# Mutating a nanobody against ribosomal protein uL24

The target was large ribosomal subunit protein uL24 from Baumannia cicadellinicola subsp. Homalodisca coagulata.

Target sequence: MATKIRCTDEVIVLTGKYKGKRGIVIAIYSLGKAIVSGINIVKKHQKPVPALNKTGGIIEKESVIHISNLTIFNTKMNQADRVSFKTINGKKVRVFKSNGQTIN

Starting nanobody, numbered sequentially along the chain: QVQLVESGGGMVQPGGSLRLSCAASGFTEDVLSLSWVRRAPGKGPEWVSVIAYDDGSTSYADSVEGRFTISRDNAKNTLYLQMNSLKPEDTALYYCARFVYRGGDYRDYWGQGTQVTVSS

Predicted starting complex, target first:
């Protein structure tokens, strides 16, 4: 099944605290979850690992966001966009709906 | 026991280059993507680069694009960051991150970081 949003895509947040912020998809999980750079930053307690000189403490990192809160960002058009598909040489590829350019 | 160990940091003059490595060991989960993240003094984490495991697609923060190159060597289970044209603002602790899954479980693992200092 072809997926609309993939790892390395630039996306923009549609709702919530980070609405209007852009980021890069770092990971895509099943069940419609993603990690996006700079989005949903949370604090997490990191356990010390003395053998590796890890002192532990509280770190900040991205937490998951549901893909339904994201859309592709078309950098050339400088706007939010939609993913569409076309077939090139028998292979289904993603394109930006607004200008038909290939996404990665 | 799973481990991510970064290396290759050090002190370098502006305009110099460094190559960071991140060796992974003990992992059995399928890899989704690999990333470099940095933390400058007094600042929060800044994503630097990501490489998708399946197709090798990459992306970079605007501040490093054209200067840094992420790559991987799957046979050695090692992630790299080639950093060229280094600037003082690149000074930070650089972490690698490994995003994985197995049987529906999604996890992220982080190394302890390697220090990069760019100063004259």
């Amino acid at each position: 099944m072809a997926t609309k949003i993939r790892c390395t895509d630039e996306v923009i947040v549609l709702t919530g605290k980070y609405k209007g912020k852009r980021g890069i998809v770092i990971a895509i999980y099943s069940l419609g979850k993603a990690i996006v750079s700079g989005i949903n930053i949370v604090k997490k307690h990191q356990k010390p690992v003395p053998a590796l000189n890890k002192t532990g403490g509280i770190i900040e990192k991205e937490s998951v966001i549901h893909i339904s809160n994201l859309t592709i960002f078309n950098t050339k058009m400088n706007q939010a966009d939609r993913v569409s598909f076309k077939t090139i040489n028998g292979k289904k590829v993603r394109v930006f709906k607004s200008n038909g350019q290939t996404i990665n | 026991q799973v481990q991510l160990v970064e290396s290759g940091g050090g002190m370098v003059q502006p305009g110099g280059s460094l190559r960071l490595s991140c060796a992974a060991s003990g992992f059995t989960e399928d890899v989704l993507s690999l990333s470099w993240v940095r933390r400058a003094p007094g600042k929060g984490p800044e994503w630097v680069s990501v490489i998708a495991y399946d197709d090798g697609s990459t992306s970079y923060a605007d501040s490093v694009e054209g200067r840094f190159t992420i790559s991987r060597d799957n046979a050695k289970n090692t992630l790299y960051l080639q950093m060229n044209s280094l600037k003082p603002e690149d000074t930070a602790l650089y972490y690698c991150a490994r995003f994985v899954y197995r049987g529906g479980d999604y996890r992220d693992y982080w190394g302890q970081g390697t220090q990069v200092t760019v100063s004259s």

All structures and binding outcomes here were computed, not measured.

## Step 1: serine 57 to tyrosine

The predicted verdict on tyrosine 57 was a greatly impaired binder. In the nanobody's CDR2, Ser57 had rested against target Thr8; with tyrosine, the complex could not be modelled reliably. The ring was probably too large for that spot, and serine stayed.

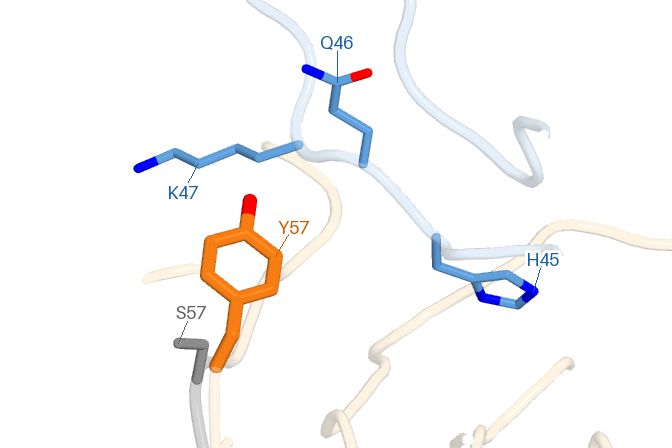
Serine 57 to tyrosine, with the old binder overlaid on the new pose (old side chain gray, new orange), near target His45, Gln46 and Lys47 (blue). These views use one predicted model apiece and draw its polar contacts as dashes; the discussion ignores those that don't recur across predictions.

## Step 2: alanine 52 to lysine, tyrosine 106 to phenylalanine, arginine 107 to tryptophan

These mutations sent predicted binding sharply downward. Binder Ala52 had touched target Cys7. In CDR3, Tyr106 had packed against target Tyr29 and hydrogen-bonded to Ser30, while Arg107 only grazed Tyr29. No dependable pose remained. Added bulk or the lost tyrosine hydroxyl could have been responsible, and all three were dropped.

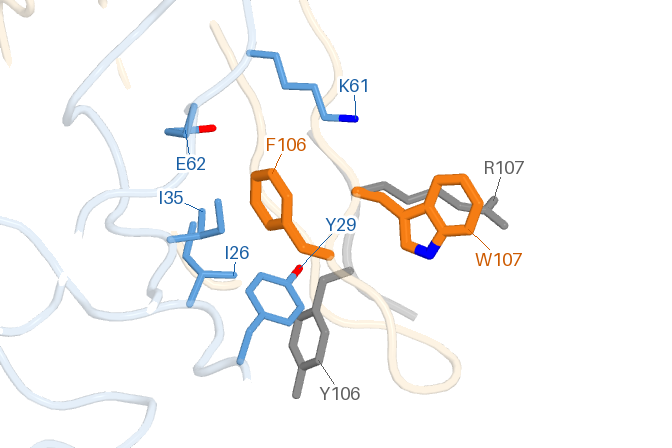
Tyrosine 106 to phenylalanine and arginine 107 to tryptophan, overlaid near target Ile26, Tyr29 and Lys61.

## Step 3: serine 59 to phenylalanine

When serine 59 became phenylalanine, predicted binding fell steeply. Like Ser57, this CDR2 serine had lain against target Thr8, and again an aromatic replacement left the pose uncertain. That patch seemed to need small partners. The starting sequence remained the working design.

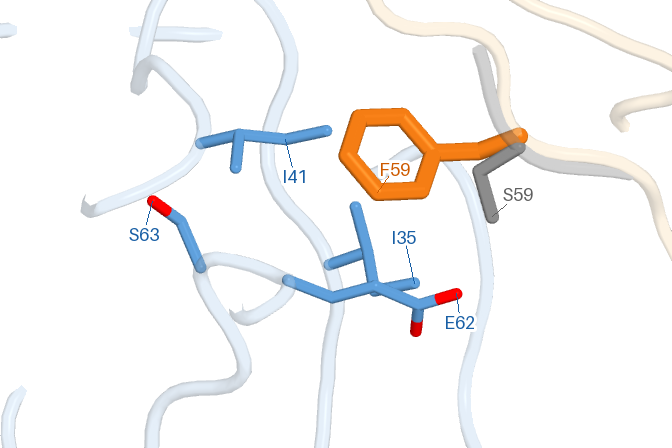
Serine 59 to phenylalanine, overlaid near target Ile35, Ile41, Glu62 and Ser63.

## Step 4: serine 33 to methionine, serine 35 to isoleucine, phenylalanine 99 to valine

The interface after these mutations was predicted to be far less stable. In CDR1, Ser33 had hydrogen-bonded to the backbone of target Ile26, a residue Ser35 just brushed. Phe99 in CDR3 had covered target Ile26 and Ala27. Methionine lacks serine's hydroxyl and valine offers less surface than a ring, but with simultaneous changes and no trustworthy pose, the cause stayed open. None was kept.

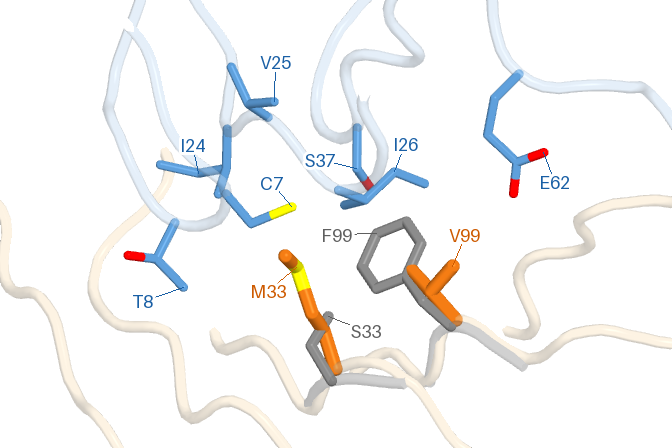
Serine 33 to methionine and phenylalanine 99 to valine, overlaid near target Ile24, Val25 and Ile26.

## Step 5: leucine 34 to aspartate, tyrosine 53 to tryptophan, tyrosine 101 to glutamate

With these mutations in place, predicted binding was much stronger than for the working design, and all were carried forward. Tyr101 in CDR3 had made no lasting contact, whereas Glu101 packed against target Tyr29 and Ser30 and hydrogen-bonded to the serine's backbone and side chain. A carboxylate is a good acceptor for both amide and hydroxyl groups.

Binder positions 34 and 53 stayed out of contact. Framework Trp47 traded target Ile24 for Glu62, while binder Gln3 and Trp110 left target Leu52 and Lys61, respectively. Glu101 offered the most visible explanation, though this step did not isolate it.

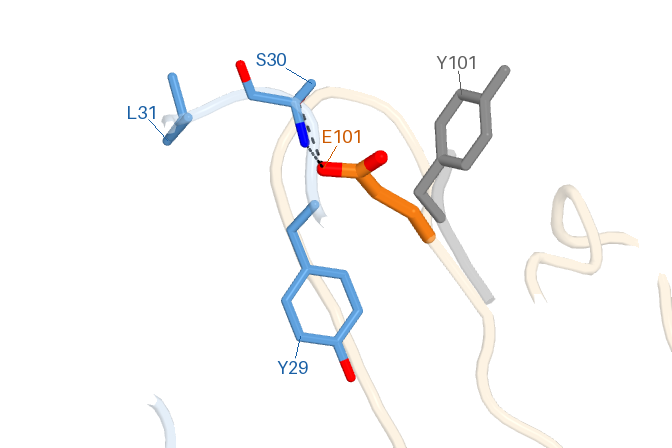
Tyrosine 101 to glutamate, beside target Tyr29, Ser30 and Leu31.

## Step 6: arginine 107 to proline

Proline 107 gave a slightly improved binder in the prediction and joined the working design. Arginine had only skimmed target Tyr29, and proline made no persistent contact. Binder Glu101 also lost its packing against target Tyr29, as did Tyr106 against target Val64. The contacts did not explain the gain; proline may have stiffened CDR3.

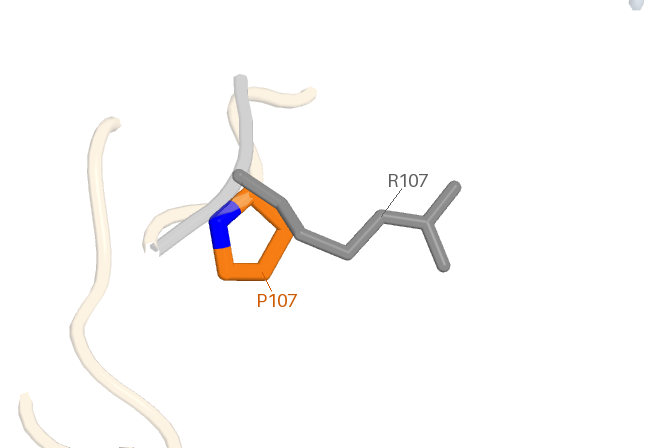
Arginine 107 to proline, with no target residue close enough to draw.

## Step 7: phenylalanine 99 to histidine

With histidine 99 alone, the direction of predicted binding was steeply downward. Binder Phe99 had by now been lying across target Ile26, Ala27 and Ile35, and the mutant could not be placed with confidence. In this loop context, a smaller, more polar ring apparently suited that hydrophobic patch poorly. Phenylalanine stayed.

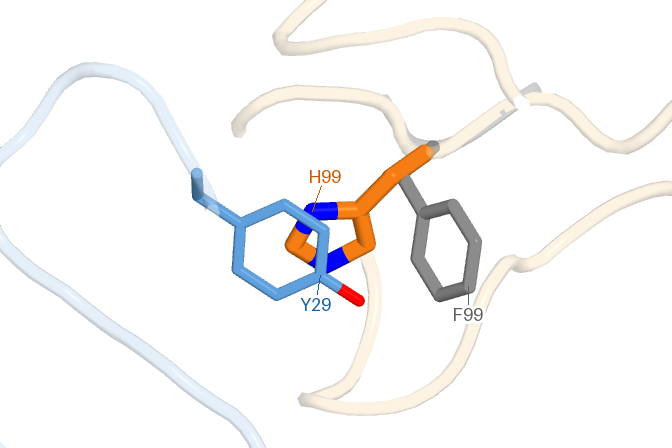
Phenylalanine 99 to histidine, overlaid near target Tyr29.

## Step 8: aspartate 30 to glutamate, phenylalanine 99 to histidine, proline 107 to asparagine

When these were made together, predicted binding roughly stayed put, and the working design was unchanged. His99 now met target Ile26, Ala27 and Tyr29, missing Ile35. Binder Asn107 grazed target Tyr29, and position 30 remained out of contact. Binder Gln3 and Glu101 regained target Leu52 and Tyr29, respectively, and Arg39 hydrogen-bonded to the target's Glu60 backbone. The accompanying mutations thus offset the histidine's cost, perhaps because removing proline let CDR3 adjust.

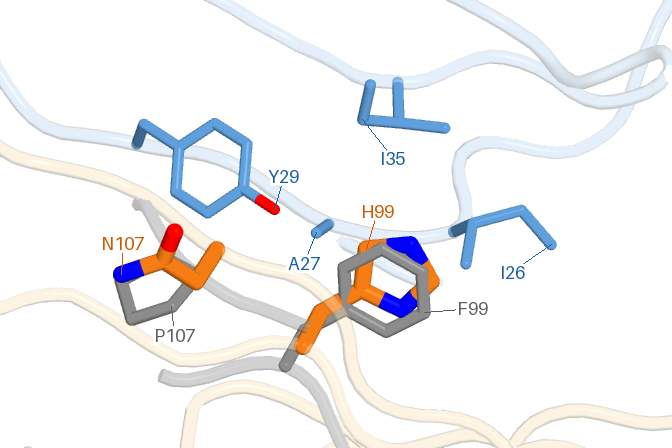
Phenylalanine 99 to histidine and proline 107 to asparagine, near target Ile26, Ala27, Tyr29 and Ile35.

## Step 9: glutamate 101 to leucine

The modelled interface with leucine 101 was far less stable, so glutamate stayed. Leucine's side chain could not replace the hydrogen bonds to target Ser30 and found no lasting contact. Binder Phe99 also lost target Ile35, and Arg39 approached the like-charged target Lys54. New contacts from binder Ser59 to target Thr8 and Ile24 did not compensate. This single mutation supported a role for Glu101 in the earlier gain.

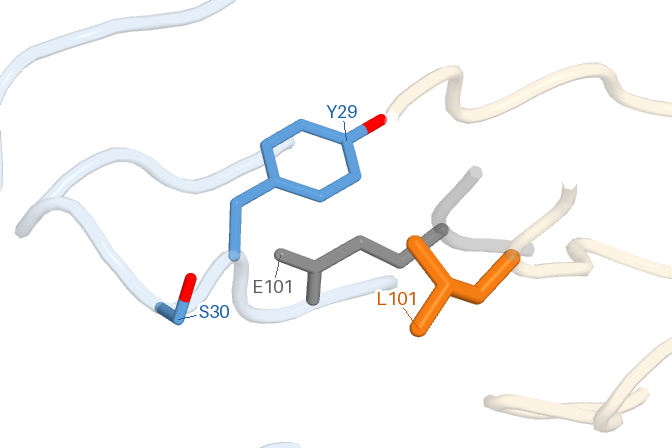
Glutamate 101 to leucine, near target Tyr29 and Ser30.

## Step 10: serine 35 to valine, serine 57 to threonine, phenylalanine 99 to leucine

With this set in place, predicted binding was weaker than for the working design, and it was dropped. Binder position 35 still only brushed target Ile26, Thr57 hydrogen-bonded to target Thr8 where serine had packed, and Leu99 held target Ile26 and Ala27 but lost Ile35. Framework Trp47 exchanged target Glu62 for contacts with Ile24 and Ser37. Either loss might have outweighed the gains.

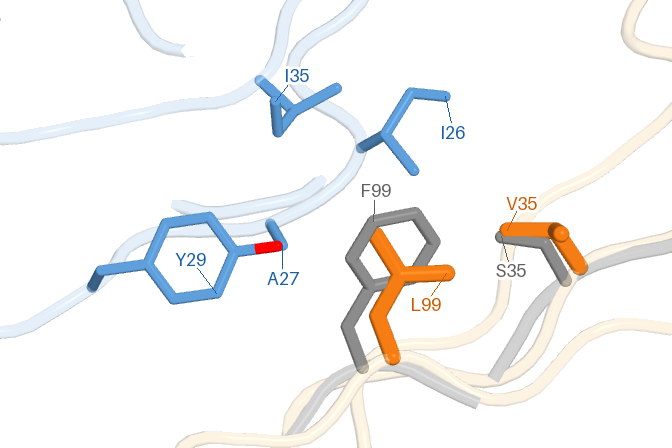
Phenylalanine 99 to leucine and serine 35 to valine, near target Ile26, Ala27 and Ile35.

## Step 11: phenylalanine 99 to histidine, valine 100 to threonine, glycine 103 to aspartate

The computed verdict on this CDR3 variant was a severely impaired binder, and it was discarded. Beside Phe99 on its hydrophobic patch, Val100 had lightly touched target Tyr29, while Gly103 had no regular partner. As in step 7, histidine 99 alongside Pro107 yielded no reliable pose.

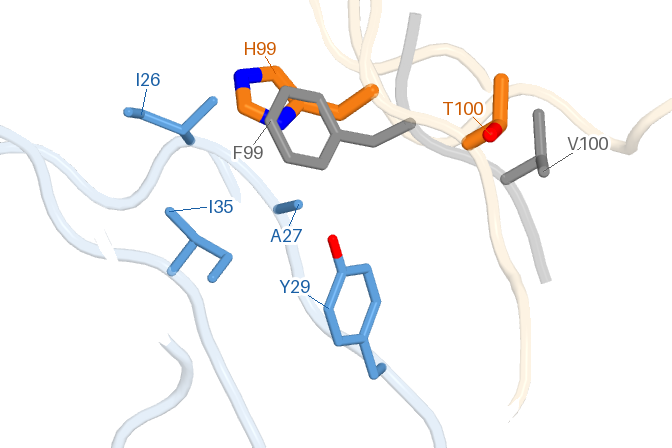
Phenylalanine 99 to histidine and valine 100 to threonine, near target Ile26, Ala27 and Tyr29.

## Step 12: aspartate 30 to glutamate, valine 31 to isoleucine, glycine 103 to aspartate

Predicted binding showed no clear shift with these mutations, and they were not kept. None of these CDR1 and CDR3 positions engaged the target steadily before or after, which probably explained their tolerance. Binder Gln3 reached target Leu52 and Tyr106 hydrogen-bonded to the target's Ser30 backbone, without evident benefit.

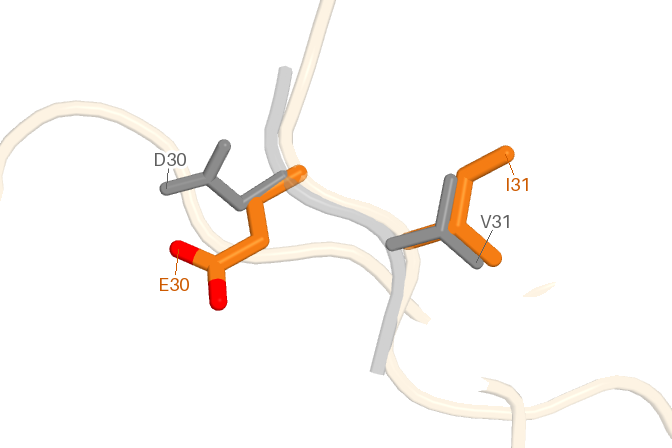
Aspartate 30 to glutamate and valine 31 to isoleucine, with no target residue close enough to draw.

## Step 13: phenylalanine 99 to histidine, valine 100 to threonine, proline 107 to asparagine

When these were combined, predicted binding went up, giving a new working design. His99 retained only target Ile26, and neither Thr100 nor Asn107 held a contact. However, binder Leu32 picked up target Ala27 and Tyr106 picked up target Ile35, covering what phenylalanine had left. Glu101 regained target Tyr29 and kept its bond to the Ser30 backbone, though not to the side chain.

Both variants that tolerated His99 carried Asn107, suggesting that the loop's backbone mattered. Thr100 may have helped too, but was never tested alone.

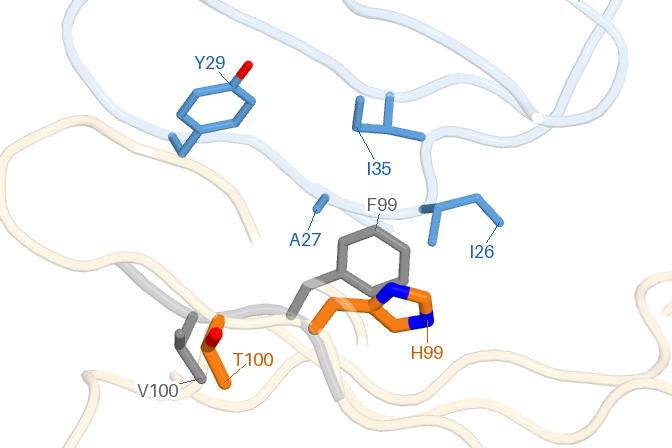
Phenylalanine 99 to histidine and valine 100 to threonine, near target Ile26, Ala27 and Ile35.

## Step 14: valine 50 to leucine, tyrosine 106 to tryptophan, aspartate 108 to phenylalanine

After these mutations the interface was expected to be much less stable, and the working design stood. Binder Val50 had sat against target Thr8 and Ile26, Tyr106 had spanned target Ala27, Tyr29 and Ile35, and Asp108 had formed a salt bridge with target Lys61. No credible pose emerged. Every replacement was larger and one removed a charge, so crowding or the lost bridge could have been responsible.

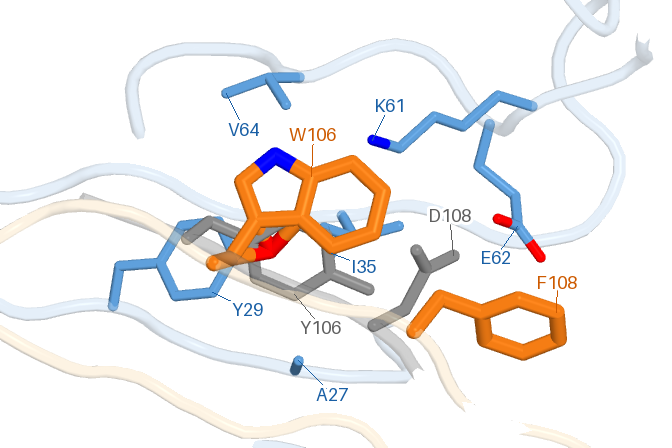
Tyrosine 106 to tryptophan and aspartate 108 to phenylalanine, near target Tyr29, Ile35 and Lys61.

## What the target wanted

The best design came from step 13 and was predicted to bind far better than the start, with a confidently modelled interface. It carried Asp34, Trp53, His99, Thr100, Glu101 and Asn107.

Final sequence: QVQLVESGGGMVQPGGSLRLSCAASGFTEDVLSDSWVRRAPGKGPEWVSVIAWDDGSTSYADSVEGRFTISRDNAKNTLYLQMNSLKPEDTALYYCARHTERGGDYNDYWGQGTQVTVSS

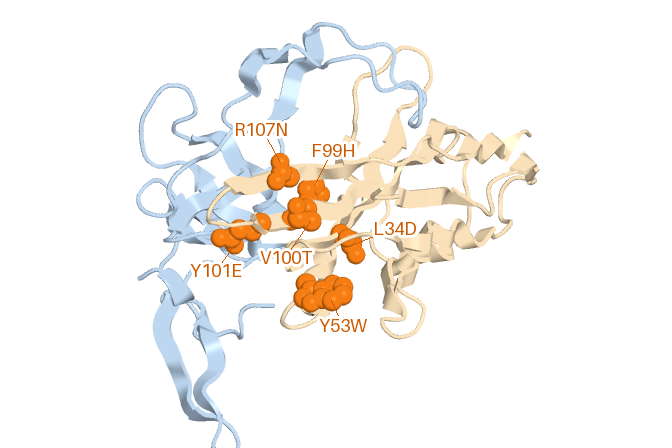
The final complex, with the target pale blue, the binder pale orange and side chains differing from the start as orange spheres.

The predictions favored covering target Ile26, Ala27, Tyr29 and Ile35 with nonpolar or aromatic side chains, here binder Leu32, Trp47, Val50, Tyr106 and a ring at 99. Histidine served there only in designs with asparagine replacing proline at 107. Around that patch they favored polar partners, most clearly Glu101 at target Ser30. Binder Ser33 at the target's Ile26 backbone, Asp55 opposite target Arg6 and Asp108 opposite target Lys61 also featured, although none was tested alone.

They also favored keeping binder positions 57 and 59 small beside target Thr8, and perhaps 52 beside Cys7. The clearest things to avoid were aromatic rings at 57 or 59, leucine at 101, and histidine 99 paired with proline 107.